Substitutions in a minibinder against an Aeromonas PilZ domain protein

The target, a PilZ domain-containing protein from Aeromonas (possibly one domain of it): MESQTIHSSFTSRKERVDSVFPIGYDSRRHRRFTLAGGGYTVMCEYNGRLLDCIRPMLQVIVRDISIGGAGLLSKKNLAAGRHLLIPSPHTSTLVKARVVYCANDQLFPTLFRIGVKWCQYPSSQLFYEWEMYITKQEKSHFHEQHSQLIAAHL

The starting binder, 69 residues long: DARERFVRLNPASGRTLDALLSMLDAPVESITFRPDRTAVFRLAGQPRAIVWDLDDGRAIATVDAAALR

Folding the sequences together gives this model.
Amino acid sequence: MESQTIHSSFTSRKERVDSVFPIGYDSRRHRRFTLAGGGYTVMCEYNGRLLDCIRPMLQVIVRDISIGGAGLLSKKNLAAGRHLLIPSPHTSTLVKARVVYCANDQLFPTLFRIGVKWCQYPSSQLFYEWEMYITKQEKSHFHEQHSQLIAAHL
Amino acid sequence: DARERFVRLNPASGRTLDALLSMLDAPVESITFRPDRTAVFRLAGQPRAIVWDLDDGRAIATVDAAALR
Repeated sequence: MESQTIHSSFTSRKERVDSVFPIGYDSRRHRRFTLAGGGYTVMCEYNGRLLDCIRPMLQVIVRDISIGGAGLLSKKNLAAGRHLLIPSPHTSTLVKARVVYCANDQLFPTLFRIGVKWCQYPSSQLFYEWEMYITKQEKSHFHEQHSQLIAAHL
Repeated sequence: DARERFVRLNPASGRTLDALLSMLDAPVESITFRPDRTAVFRLAGQPRAIVWDLDDGRAIATVDAAALR
């Protein structure tokens, strides 16, 4: 067994009354699929806190994906709560994602490992665009997940 | 350019390598191909070299550049 899904998640230290956070919120609840070739490189738009009318671009490497989110490698530290628009790999559909985790990468300490959650679950069609990038070892599980999405009419 | 030649000869993984090297902001000084099907990338002004797995097309380790002789 060669696959490793290594994502640390921060548990919220304190939960407030009326929190709209975290119902169904946990990227660990969805199987993560590792991307071949070290990942998929794409230019993302991200929201600056100060200048919402400006859409700065950030190159990221998508290292893994799931129905609930993705793991990225980035030059820039992005605080939790920031948003990204990530172009899908085939149609370049902009998918909105929220940063839930950012820490220095273990292999490249000057770079950042970023965990994001999709702001809404992708359709089965959009999710399937990643199929050509999934490692051979995980393709059968990926197809099973995709079939489940089709059966659920997503 | 050793980086450009590597990308041309390894197109399946070359875009990811190119993005990684750009993020590290360090020119490739040299590339050494090993018998175990890895390539070692030495980066100018960097203390760590990158060990790249040619079969998986990804970085698998870094090593102290001074230890490479």

The site combines a glycine-rich target loop (G37 to G39), a strand surface around T41 and I61, and a loop bearing the hydrophobic F108 and L111. The binder lays its second helix across this surface through T16, A19, L20, M23 and L24, while its strands bring I50, A59 and T62 against target F108. All structures and outcomes here are computed, and none has been measured.

Problem: What does S13->Q, in the binder's second helix, do to the starting design?

Solution: The modelled interaction gets stronger, and this variant becomes the current lead. S13 only grazes target G37, whereas Q13 forms a backbone-to-backbone hydrogen bond with it. Binder D56 gains a similar bond to target G38, and binder T16 trades its bond to G37 for one to target T41. The glutamine side chain makes none of these, so it may help by adjusting how the helix sits.

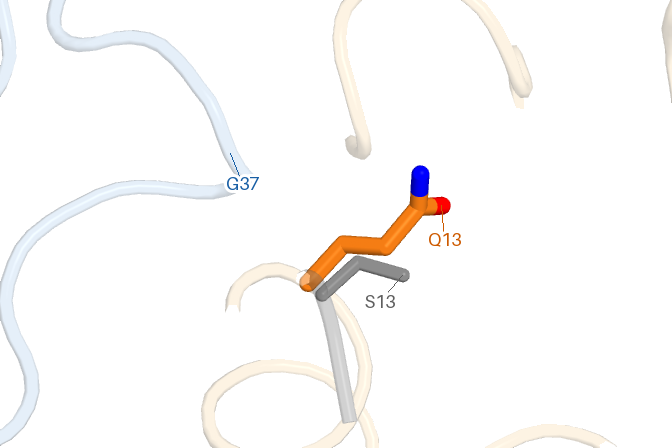
S13->Q beside target G37, with the old side chain gray, the new one orange and target residues blue. Only one of the repeated predictions is pictured each time, with dashes for its possible hydrogen bonds; the text counts only contacts that most of the models share.

Problem: What follows from reversing a charge on the same helix with R15->E?

Solution: This is a poorer predicted binder, so R15 stays. Both side chains merely brush target T41. Binder T16 regains its bond to target G37, but the backbone bonds from binder Q13 and D56 to the glycine loop disappear, suggesting an indirect effect.

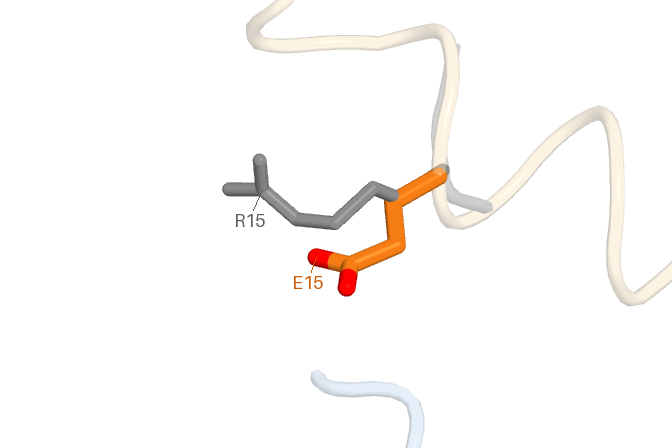
R15->E, with the old binder laid onto the new pose and no target residue near enough to draw.

Problem: How do two hydrophobic substitutions in that helix, Q13->L and R15->F, fare together?

Solution: The modelled interaction gets much weaker. L13 rests against target G37 without the backbone bond of Q13, and F15, like the arginine, hardly reaches target T41. Binder D56 loses its bond to target G38, while binder M23 and T62 part from target K75 and F108, respectively. The added hydrophobic surface seems to find little to cover, though neither substitution can be blamed alone.

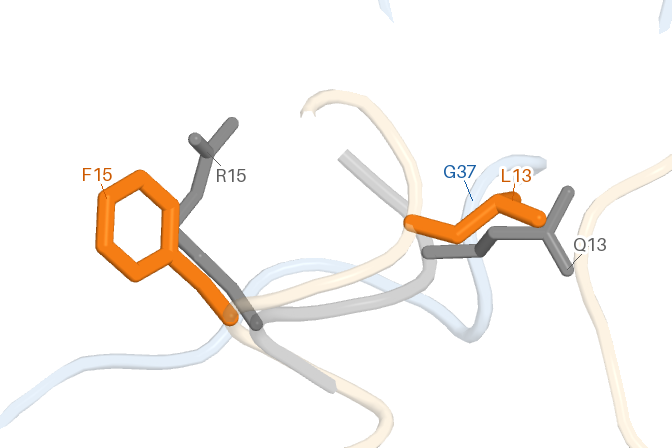
Q13->L and R15->F, with target G37.

Problem: What happens with A19->N, midway along the helix?

Solution: Predicted binding is far poorer, and the variant is dropped. A19 fits its methyl group against target T41 and I61. With asparagine the binder cannot be placed reliably, so its contacts are unknown. A larger, polar side chain plausibly has trouble fitting this close approach.

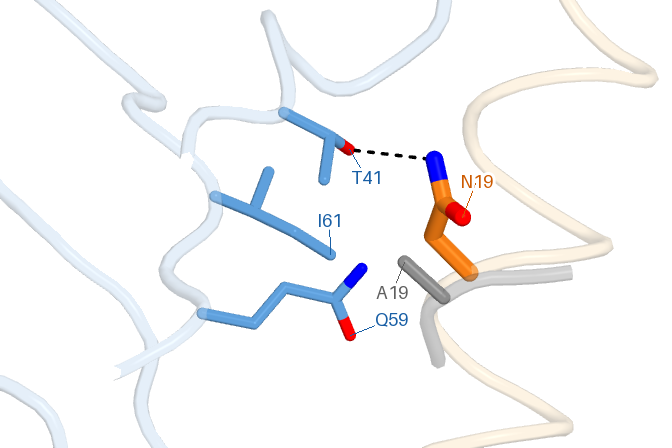
A19->N, with target T41, Q59 and I61.

Problem: What is the effect of shortening a helix side chain with L24->V?

Solution: The result is a much poorer predicted binder. Valine still meets target F108 and L111, as leucine does, but binder M23 loses target K75, and binder Q13 and D56 lose their bonds to the glycine loop. Valine has less reach and suits helices less well, and either property could unsettle the fit.

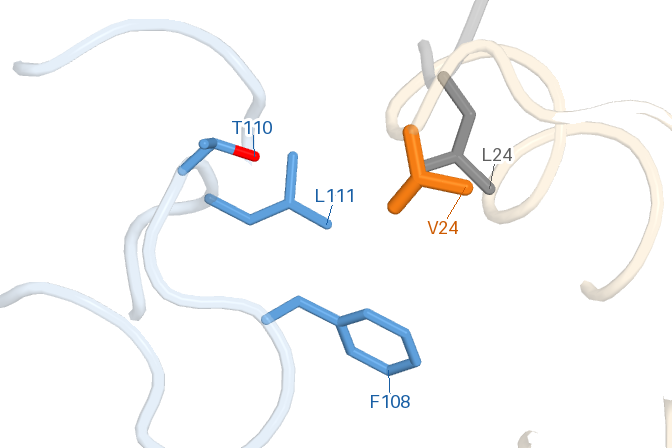
L24->V, with target F108, T110 and L111.

Problem: What comes of pairing A19->I in the helix with A59->S in the fourth strand?

Solution: The modelled interaction weakens sharply. I19 keeps target T41 and I61 and adds target Q59, while S59 places a polar hydroxyl beside the ring of target F108. Some new packing appears elsewhere, but binder Q13 and T16 lose their hydrogen bonds to target G37 and T41. Crowding at position 19 would also fit the asparagine result, although the serine may share responsibility.

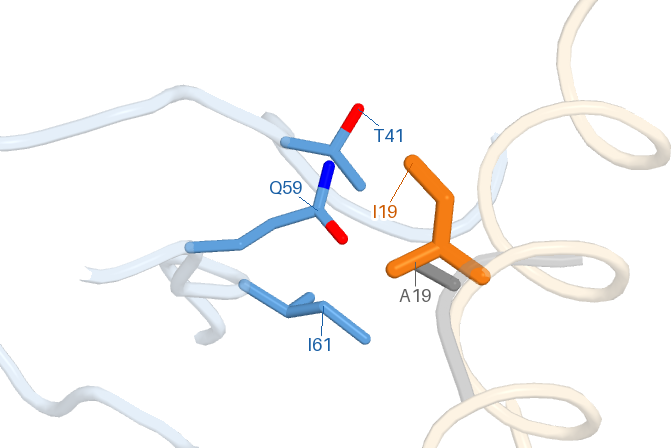
A19->I, with target T41, Q59 and I61.

Problem: How does the binder respond to a large aromatic residue in its fourth strand, I60->W?

Solution: It becomes a far poorer predicted binder. I60 scarcely reaches target L107, whereas tryptophan lies against target G38, R63, L73 and F108. The pose moves, however: binder A59 leaves F108, and the backbone bonds from binder Q13 to G37 and D56 to G38 break. The ring appears to win its contacts by displacing the binder.

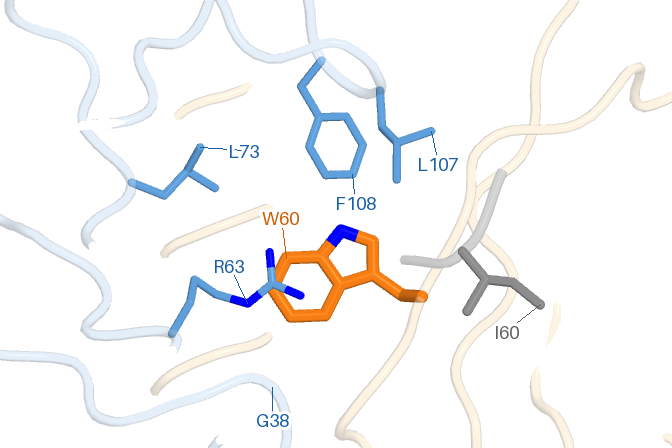
I60->W, with target G38, R63, L73, L107 and F108.

Problem: What about M23->L in the helix together with T62->A in the fourth strand?

Solution: The modelled interaction gets much weaker. M23 spreads over target Q59, V60, I61, S74, K75 and L111; leucine gives up Q59, V60 and S74 and picks up L73. A62 touches target L107 in place of the F108 that threonine meets, and binder T16 slips off target I61. This variant cannot tell us which substitution costs more.

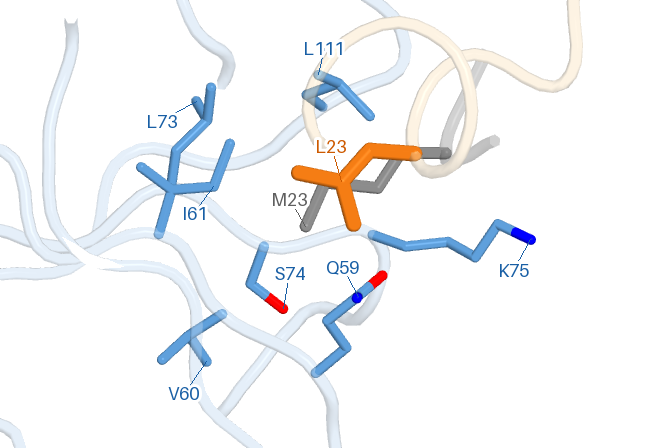
M23->L, with target Q59, V60, I61, L73, S74, K75 and L111.

Problem: What if the fourth strand takes both I60->F and T62->L?

Solution: Again the variant is a much poorer predicted binder. F60 reaches target G38, R63 and L73, with a backbone hydrogen bond to R63, and L62 stays on target F108. As with tryptophan, the binder shifts, and its Q13 and D56 lose their backbone bonds to the glycine loop. The resemblance suggests that a ring at position 60 is disruptive, though L62 may contribute.

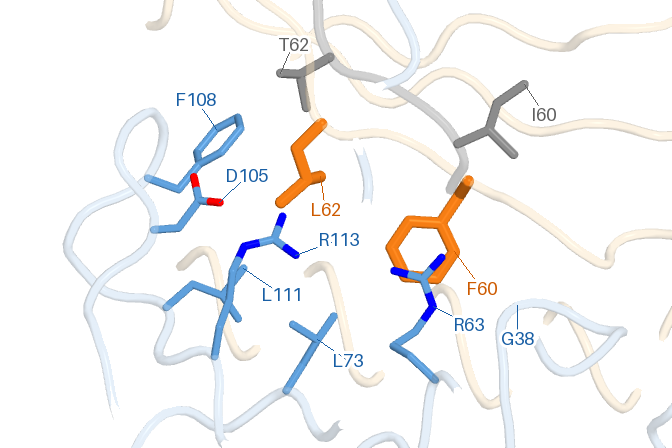
I60->F and T62->L near target G38, R63, L73 and F108, with the old binder laid onto the new pose.

Problem: What do two arginines bring, A12->R early in the second helix and P27->R in the loop after it?

Solution: The modelled interaction gets stronger, and the current lead now carries both alongside Q13. A12 only skims target G37. The long arginine lies against G37 and target Y133 and hydrogen-bonds to the backbone of target M132, extending the interface to a target helix. The gain comes despite lost bonds from binder Q13 to G37 and T16 to target T41. Position 27 has no lasting target contact before or after, so R12 is the likelier cause, but it is not tested alone.

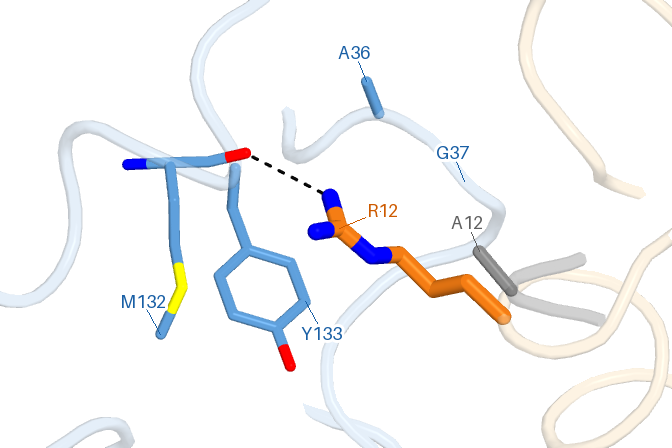
A12->R, with target A36, G37, M132 and Y133.

Problem: Where does T16->V in the helix, combined with D56->Q in a loop, take the design?

Solution: This is a better predicted binder, and it becomes the current lead. Valine resembles threonine in shape and keeps the packing against target G38 and I61, giving up the hydrogen bond to G37. Q56 removes a negative charge and keeps the backbone bond to G38, but not the one to G37. Binder G57 also loses its bond to G38, and binder R12 leaves G37. The thinner contacts do not explain the gain; a fully nonpolar neighbor may suit I61, but either substitution could be responsible.

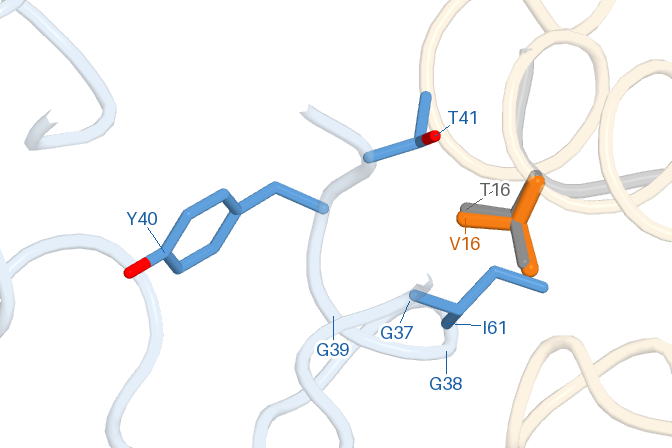
T16->V, with target G37, G38, G39, Y40, T41 and I61.

Problem: Does exchanging one aromatic for another in the third strand, W52->Y, matter?

Solution: The modelled interaction gets weaker, so W52 is kept. Neither residue holds a consistent contact with the target. Binder V16 even gains target Y40, and binder Q56 and G57 recover backbone bonds to the glycine loop. These contacts leave the decline unexplained; tryptophan may support the binder's own fold.

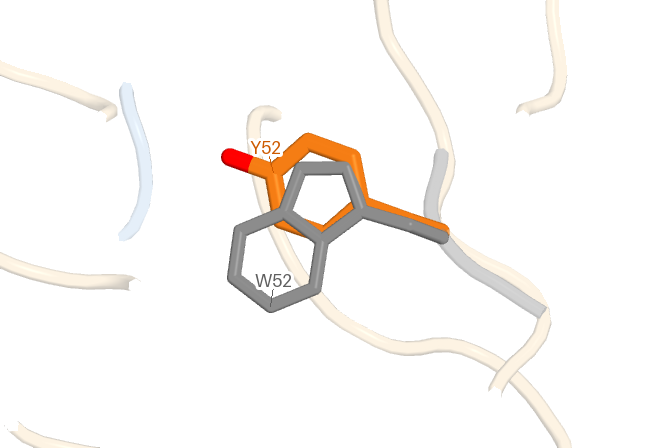
W52->Y, with no target residue near enough to draw.

Problem: How does M23->L behave on its own?

Solution: Predicted binding is essentially unchanged, and the current lead keeps methionine. Leucine retains target Q59, I61, L73, K75 and L111 but loses V60 and S74, while binder S22 gains a hydrogen bond to Q59. Another hydrophobic side chain of similar size can apparently serve here. This casts suspicion on T62->A in the earlier pair, although the lead has changed since then.

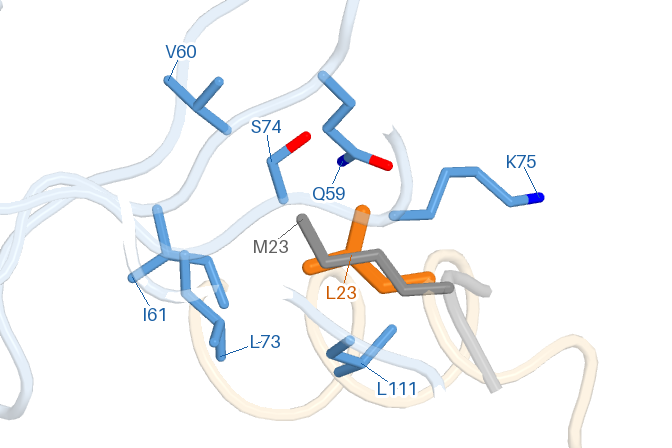
M23->L alone, with target Q59, V60, I61, L73, S74, K75 and L111.

Problem: And if M23->L is joined by A2->D in the first helix?

Solution: Now the variant is a far poorer predicted binder. Position 2 makes no sustained target contact with either residue. L23 sits much as it does alone, touching target S74 instead of L73, and binder V16 loses target I61. Since leucine alone is neutral, the aspartate or the combination seems responsible, for reasons the contacts do not make clear.

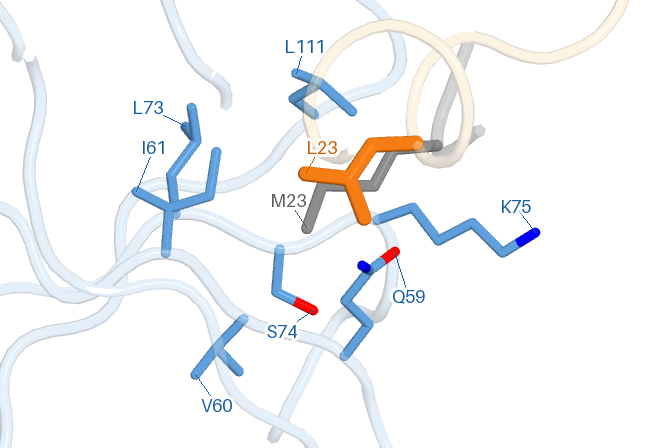
M23->L in the variant that also has A2->D, with target Q59, V60, I61, L73, S74, K75 and L111.

Problem: What does removing one carbon with I50->V do in the third strand?

Solution: The modelled interaction holds about steady, and I50 stays. Both residues lie against target F108. Both are branched, nonpolar and comfortable in strands, which may be why they serve similarly.

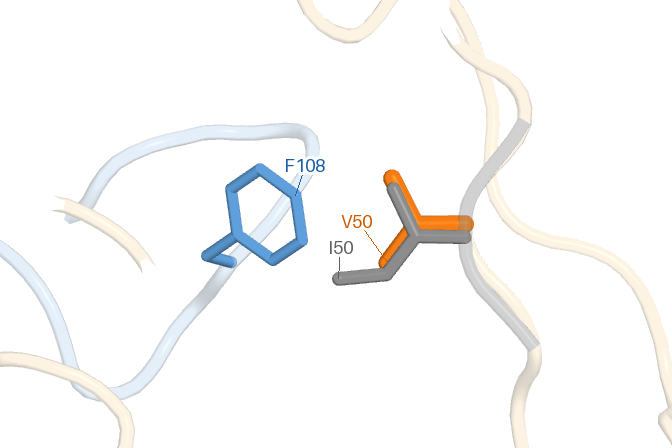
I50->V, with target F108.

Problem: What changes with R69->Q at the binder's C terminus?

Solution: Predicted binding is about the same, and the current lead stands. Neither residue settles against the target, so this charge probably matters little to the interface.

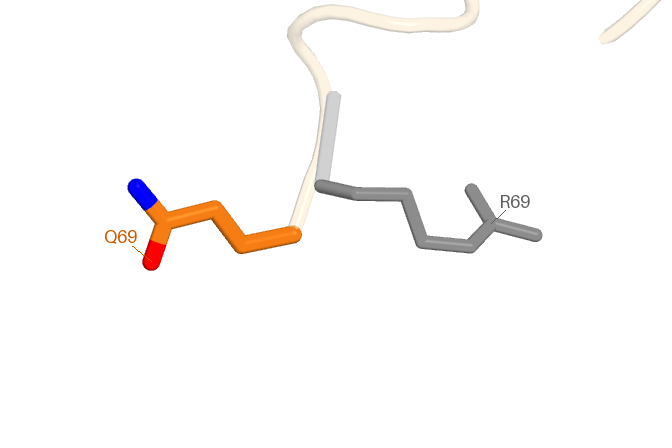
R69->Q, with no target residue near enough to draw.

The best design overall carries A12->R, S13->Q, T16->V, P27->R and D56->Q. It is a far better predicted binder than the start, and its interface is modelled with confidence.

Its sequence: DARERFVRLNPRQGRVLDALLSMLDARVESITFRPDRTAVFRLAGQPRAIVWDLDQGRAIATVDAAALR

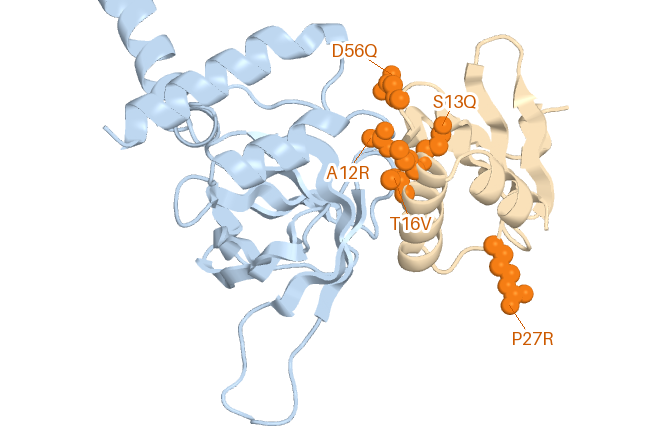
The whole final complex, with the target pale blue, the binder pale orange and side chains that differ from the start as orange spheres.

For this target, the predictions favor a close-fitting, largely nonpolar face. Binder L20, L24, I50, A59 and T62 gather around target F108, with L24 also meeting L111. Position 24 prefers leucine to valine, while position 50 accepts valine. Over target I61, the favored arrangement is a compact valine at binder 16, a small alanine at 19 and a long hydrophobic residue at 23, methionine or leucine. At the edge, the best design reaches target Y133 with R12 and holds target G38 through the backbone of Q56, though both arrive with a second substitution.

The predictions favor keeping binder Q13, R15 and W52, and avoiding aromatic rings at 60, larger residues at 19 and, more tentatively, aspartate at 2. Binder R58 remains near the like charge of target R63, a possible liability that is untested. Added contacts alone are a poor guide here, especially when they move the binder out of its pose.